Engineer: The target is a carbonic anhydrase from Clostridium. Its sequence, possibly a single domain, is: MTNVEGWEIRFSSDTSILRNISSERRNELKDGQNPYAVIVSCSDSRVTPTTIFNAGLGEIFDVRLAGNVVDDEALGSIEYAVEHLNTPLVVVMGHESCGAVTATYNEVIKGEKVTGNMESFVEKITPSINKEGTVDDAIHTNIDRVVQEISEDEAIKTLIQQGKIKVVGAYYNLDGVVNFNE

The starting nanobody is: QVQLQESGGGLVQAGGSLRLSCAASGRTSSTLFYGWFRQAPGKEREFVAAVLSIVNRPYYADSVKGRFTISRDNAKNTVFLQMNSLKPEDTAVYYCAGSDPLGSPFSAANYDYWGKGTQVTVSS

Computed backbone of the complex, before any changes:
Amino acid sequence: MTNVEGWEIRFSSDTSILRNISSERRNELKDGQNPYAVIVSCSDSRVTPTTIFNAGLGEIFDVRLAGNVVDDEALGSIEYAVEHLNTPLVVVMGHESCGAVTATYNEVIKGEKVTGNMESFVEKITPSINKEGTVDDAIHTNIDRVVQEISEDEAIKTLIQQGKIKVVGAYYNLDGVVNFNE
Amino acid sequence: QVQLQESGGGLVQAGGSLRLSCAASGRTSSTLFYGWFRQAPGKEREFVAAVLSIVNRPYYADSVKGRFTISRDNAKNTVFLQMNSLKPEDTAVYYCAGSDPLGSPFSAANYDYWGKGTQVTVSS
């Protein structure tokens, strides 16, 4: 019999264990899902919440847009999880060296304008740029602003006031470590 | 940095009840999940129950739903497992566990801190 203690390895230590992705797990989920967290994160290919959190199928609800911003569809997705799936935790996870925040910083500070539909995330991130700060300062400010934006949504605000959910910020260092802001 | 100590185990007749306690001390403010696992002789350690500490949301294994209740006293940093309608199949060493980073509450591998365990024996 395999010793369960040998399974205490985490993603940040460069060793992962098997996630619950079996055919049995897939069958269990045919009747629905019960995720314990919504992860609002960047679409960056290096930032994959299920891998970072060593999560099996059905355990987290992903909402991913460049710059971990939220539009109406992202807010609707979060509302669905907290209201219909009873998901108790929403994590806004920004990350080190975020390309969307960097592009926004370069537009505001250096005049290097984006084009096309990238303007939509630039407009959302622009208020987080401090002309006397760094890109990393803007990454952290953007996390806080997105947490605030989600928390002020009418439905989500009500659930927070009832003590049914929390919305928190987090920062992923690209080295495998996640730091939570509480 | 978190220390966990279980208590409340013992011998009980089938159909009876026990309440397990887990006292948490040290740097507990970052712990997201507290969980209970159990291990019977010759079997693997299995998930019993967990609580997401920040909103007190409980999770249960199917085998214990409706019979066991996990709860937490935030003021005392204590996690409880109320076990009702006990069956001989519930006989095991029960372990309390705590997890700092977010991860599946159902997997022992995602828990960072472990107590030493407390024996529960259910006689038929």

Where does it sit?

Analyst: Its CDR loops cover a largely hydrophobic patch around Y36, F53, P88 and L89, bordered by polar R10, N54 and E59. Names like these always mean target residues; binder residues go by position, counted sequentially rather than by an antibody scheme. Every structure and change in binding here is computed, not measured.

Engineer: Is predicted binding gained or reduced with S to Y at position 107, in CDR3?

Analyst: Gained. Serine only grazes I17, whereas tyrosine lies against R19, N20 and E59 and hydrogen-bonds to E59 and nearby backbone. A large ring with a hydroxyl seems to suit this polar edge. This mutant becomes the parent sequence.

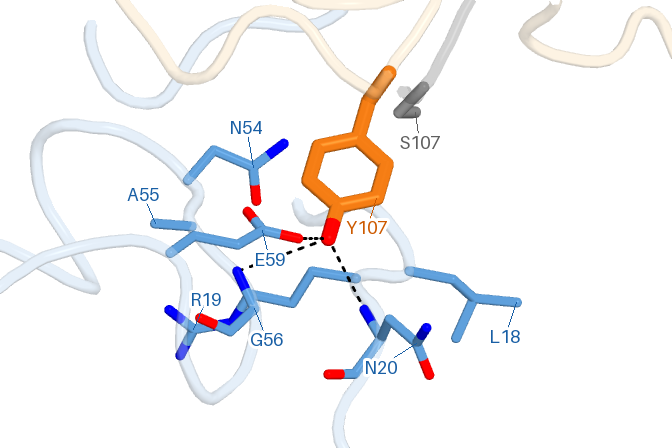
S to Y at position 107 near R19, N20 and E59, with the old side chain gray, the new one orange and target residues blue. Throughout, dashed lines are the polar contacts of just the one model drawn; the description keeps to bonds found in a majority of the models.

Engineer: Is P to E at position 105, also in CDR3, predicted to be better, worse or the same?

Analyst: Far worse. Proline rests against Y36; with glutamate, no reliable binding arrangement emerges. Losing a rigid, nonpolar ring may unsettle the loop.

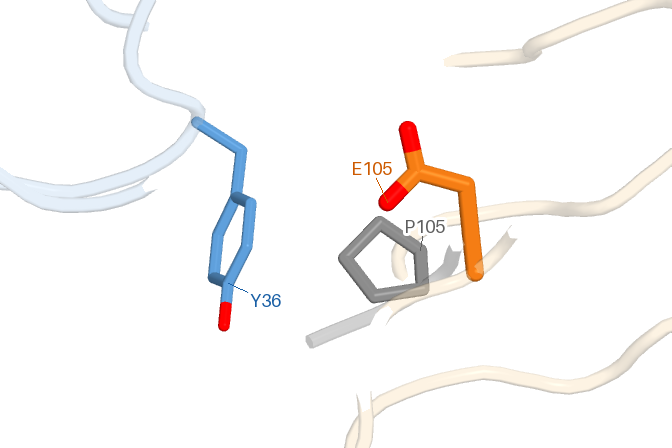
P to E at position 105, beside Y36.

Engineer: How does predicted binding shift with L to Q at position 102 and G to W at position 103, in CDR3?

Analyst: Downward. The old residues only brush the target. Glutamine hydrogen-bonds to N54 and tryptophan spreads across Y36, F53 and L89, but the binder moves and CDR2 loses contacts with P88 and I165. That may offset the gains, though neither substitution is isolated.

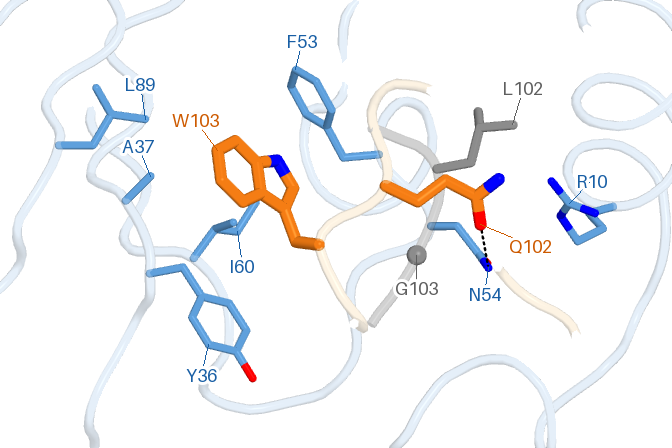
L to Q at position 102 and G to W at position 103 near Y36, F53 and N54, with the old binder overlaid on the new pose.

Engineer: How does R to F at position 57, in CDR2, fare in the predictions?

Analyst: It fares worse. Arginine hydrogen-bonds to N34 and the backbone of N86. Phenylalanine cannot, and keeps only the P88 contact as the binder repositions. Those bonds may matter in this parent sequence.

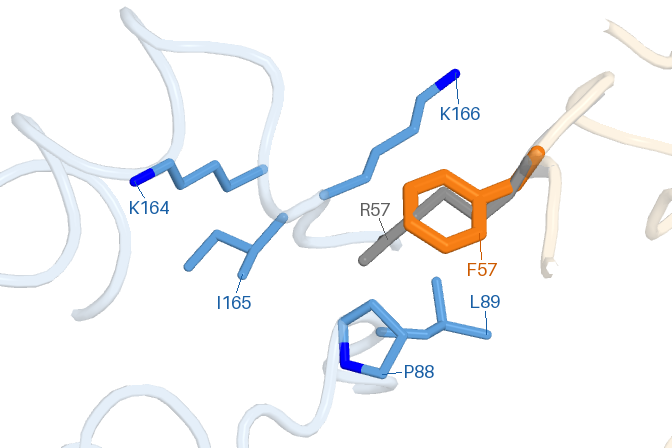
R to F at position 57 near P88, with the old binder overlaid on the new pose.

Engineer: Is predicted binding gained or reduced with L to F at position 32, in CDR1, and G to L at position 103?

Analyst: Gained. Position 32 goes from no lasting contact to meeting F180, while leucine settles against F53, which glycine only skims. Both add nonpolar surface against aromatic rings, so either could be responsible. Both enter the parent sequence.

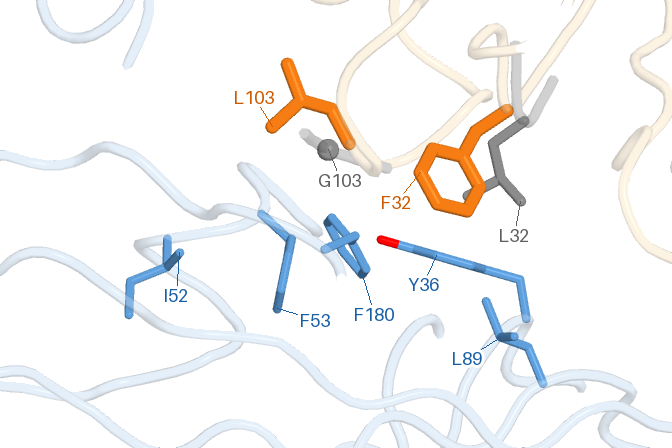
L to F at position 32 and G to L at position 103, near F180 and F53.

Engineer: Is R to K at position 57 with Y to S at position 107 predicted to be better, worse or the same?

Analyst: Worse. Lysine keeps arginine's bond to the N86 backbone, but serine gives up tyrosine's hold on N20 and E59. The reversion is the likelier cause, given tyrosine's earlier gain alone.

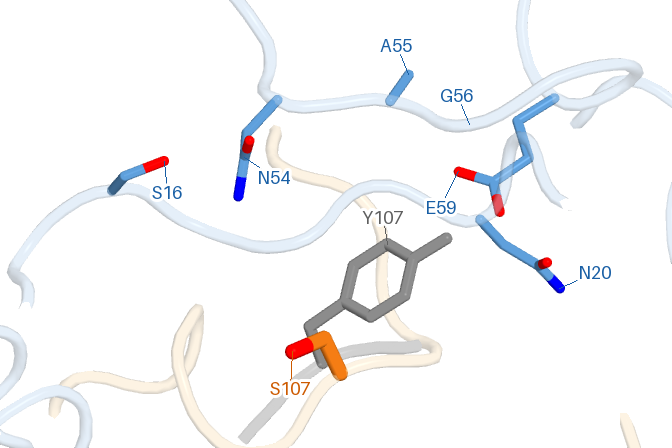
Y to S at position 107, near N20 and E59.

Engineer: How does predicted binding shift with F to V at position 33, in CDR1?

Analyst: It hardly shifts. Valine loses phenylalanine's contact with Y36, but the binder adjusts and leucine at position 52 reaches that ring, perhaps compensating. The parent sequence keeps phenylalanine.

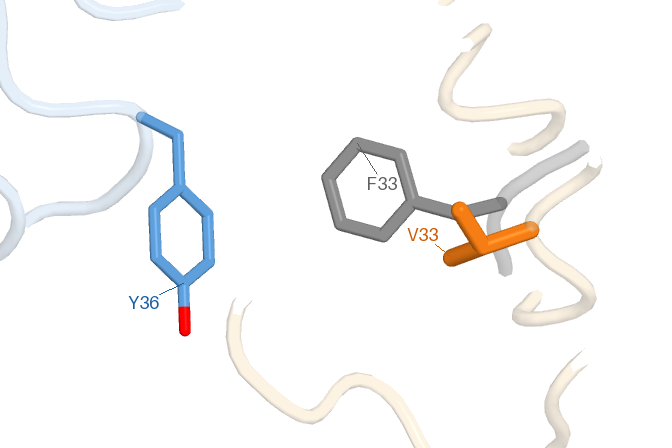
F to V at position 33, beside Y36.

Engineer: How does I to W at position 54, in CDR2, with S to R at position 104, in CDR3, fare in the predictions?

Analyst: It fares far worse. Isoleucine touches K166, and serine hydrogen-bonds to Y36, F53 and E59, partly through its backbone. The mutant has no dependable placement at all. Either larger side chain could be crowding the interface.

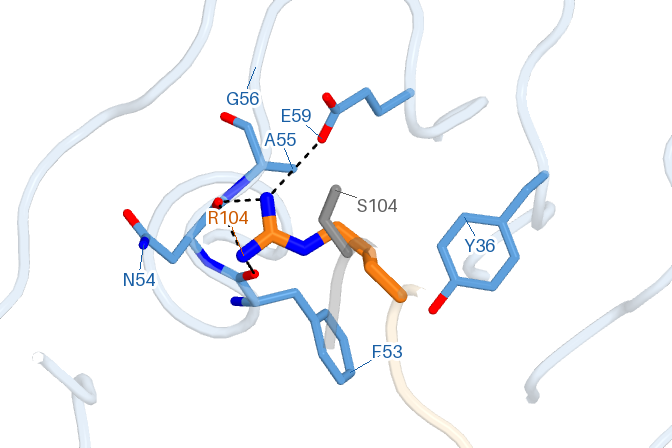
S to R at position 104, among Y36, F53 and E59.

Engineer: Is predicted binding gained or reduced with R to Y at position 57?

Analyst: Neither; it's about unchanged. Tyrosine retains P88 and drops the N86 backbone bond, while the tyrosine at position 59 gains one to the Y36 backbone, possibly an even trade. Arginine stays.

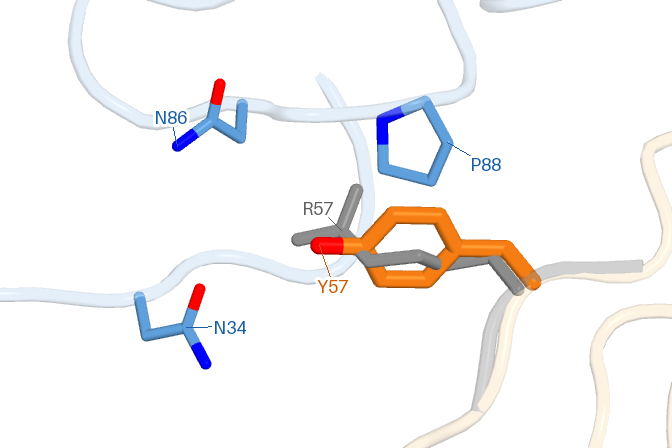
R to Y at position 57, near N86 and P88.

Engineer: Is P to N at position 101, in CDR3, predicted to be better, worse or the same?

Analyst: Better. Proline has no consistent partner, whereas asparagine reaches F180, and the backbone at position 102 gains a hydrogen bond to Y36. A less constrained loop may fit more closely here. Asparagine joins the parent sequence.

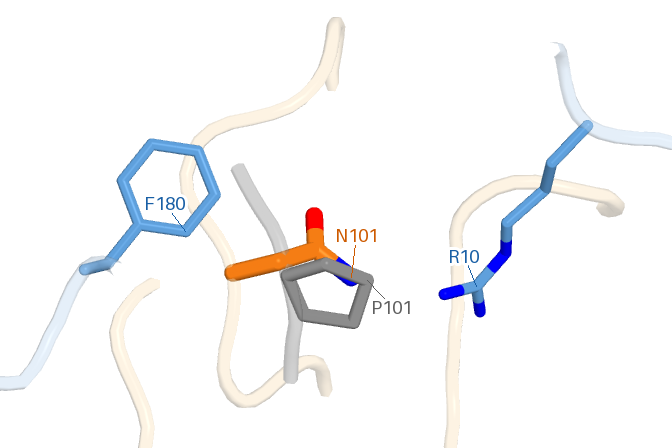
P to N at position 101, near F180 and R10.

Engineer: How does predicted binding shift with N to D at position 110, in CDR3?

Analyst: Sharply downward. Asparagine hydrogen-bonds to the side chain and backbone of N54, and through its own backbone to R10. Aspartate trades these for a salt bridge with R19, and the binder moves. Its side chain cannot donate hydrogen bonds, which probably matters beside N54.

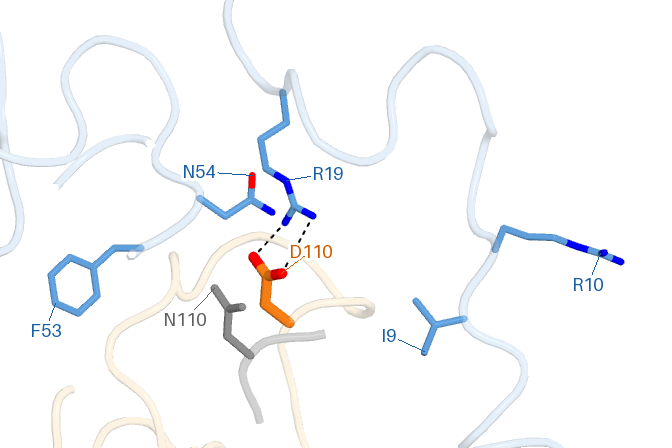
N to D at position 110, near R10, R19 and N54.

Engineer: How does L to V at position 102 with S to G at position 104 fare in the predictions?

Analyst: It fares worse. Valine keeps F180 and exchanges L89 for F53 and V91. Glycine keeps the backbone bond to Y36 but loses serine's bonds to F53 and E59. That looks the costlier loss, though the pairing leaves it uncertain.

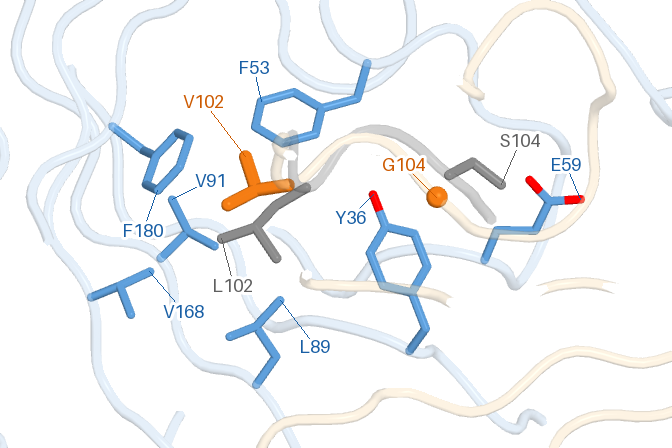
L to V at position 102 and S to G at position 104, near Y36, F53, E59 and L89.

Engineer: Is predicted binding gained or reduced with N to Y at position 110 and D to K at position 112, in CDR3?

Analyst: Greatly reduced. Tyrosine still bonds to N54, but the backbone link to R10 goes. Lysine also forfeits aspartate's salt bridge with R10, whose positive charge it shares. Together they release R10, a plausible cause.

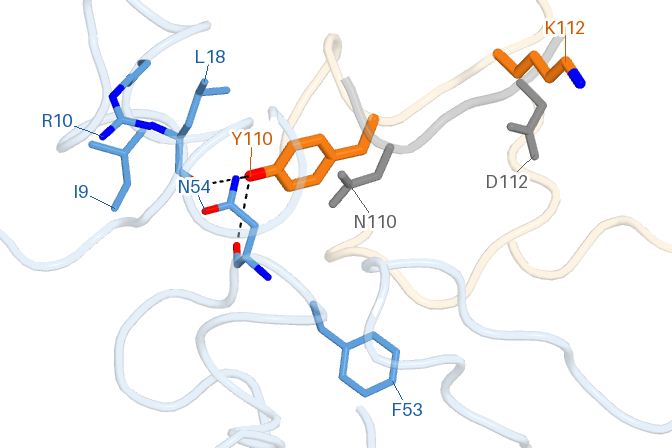
N to Y at position 110 and D to K at position 112, near R10 and N54.

Engineer: Is V to E at position 55, in CDR2, predicted to be better, worse or the same?

Analyst: Worse. Valine nestles against G163, K164 and I165. Glutamate touches only K164, without a salt bridge, so compact nonpolar contact appears more useful here than opposite charge.

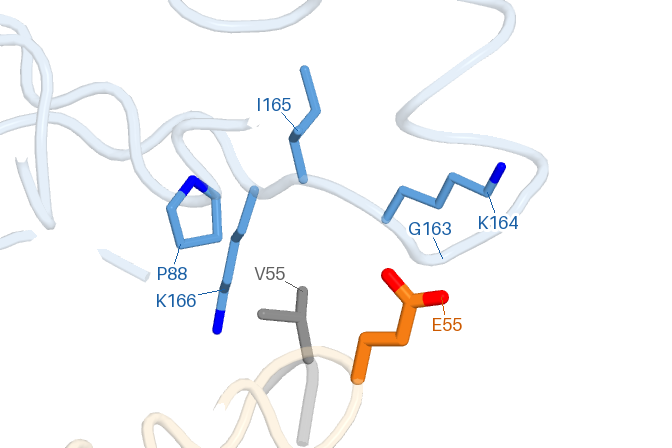
V to E at position 55, beside G163, K164 and I165.

Engineer: How does predicted binding shift with I to L at position 54 and R to F at position 57?

Analyst: Upward. Leucine keeps the K166 contact. Phenylalanine keeps P88 and loses N86, while position 59 bonds to the Y36 backbone. Phenylalanine alone did worse in an earlier parent sequence, so leucine or the intervening substitutions may make the difference; the contacts don't settle it. Both are carried forward.

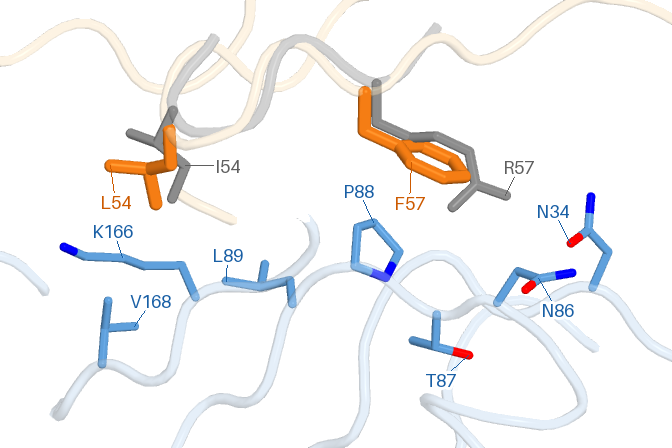
I to L at position 54 and R to F at position 57, near K166, P88 and N86.

Engineer: How does L to P at position 103 with F to R at position 106, in CDR3, fare in the predictions?

Analyst: It fares far worse. Proline leaves leucine's partners, F53 and F180, for W7. Arginine loses phenylalanine's contact with Y36 and scarcely reaches E59. Both withdraw from aromatic partners, so either could be to blame.

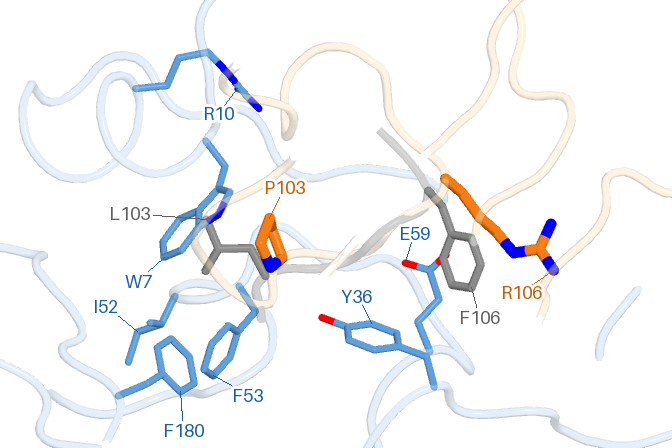
L to P at position 103 and F to R at position 106, near Y36, F53, E59 and F180.

Engineer: Which design is best overall?

Analyst: The mutant carrying F at position 32, L at 54, F at 57, N at 101, L at 103 and Y at 107. It is predicted to bind far better than the start, with a confidently modelled interface. Its sequence is: QVQLQESGGGLVQAGGSLRLSCAASGRTSSTFFYGWFRQAPGKEREFVAAVLSLVNFPYYADSVKGRFTISRDNAKNTVFLQMNSLKPEDTAVYYCAGSDNLLSPFYAANYDYWGKGTQVTVSS

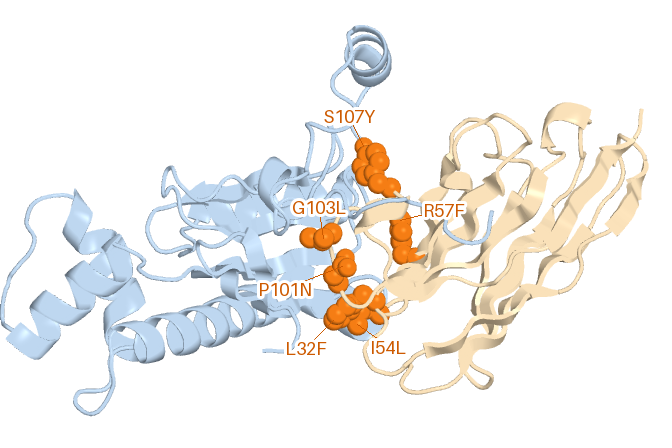
The final complex, with the target pale blue, the binder pale orange and side chains that differ from the start as orange spheres.

Engineer: What does this target want from a binder?

Analyst: The predictions favor a CDR3 that covers the aromatic patch of Y36, F53 and F180, with leucines at positions 102 and 103, proline at 105 and phenylalanine at 106, supported by asparagine at 101 and phenylalanine at 32. At the polar rim, they favor serine at 104 and tyrosine at 107 for E59, asparagine at 110 for N54, and aspartate at 112 for R10. In CDR2, modest nonpolar side chains suit positions 54 and 55, while the best choice at 57 seems to depend on the surrounding sequence.

They disfavor negative charge at positions 55, 105 and 110. Evidence from paired substitutions also argues against positive charge at 104, 106 and 112, tryptophan at 54 or 103, and proline at 103.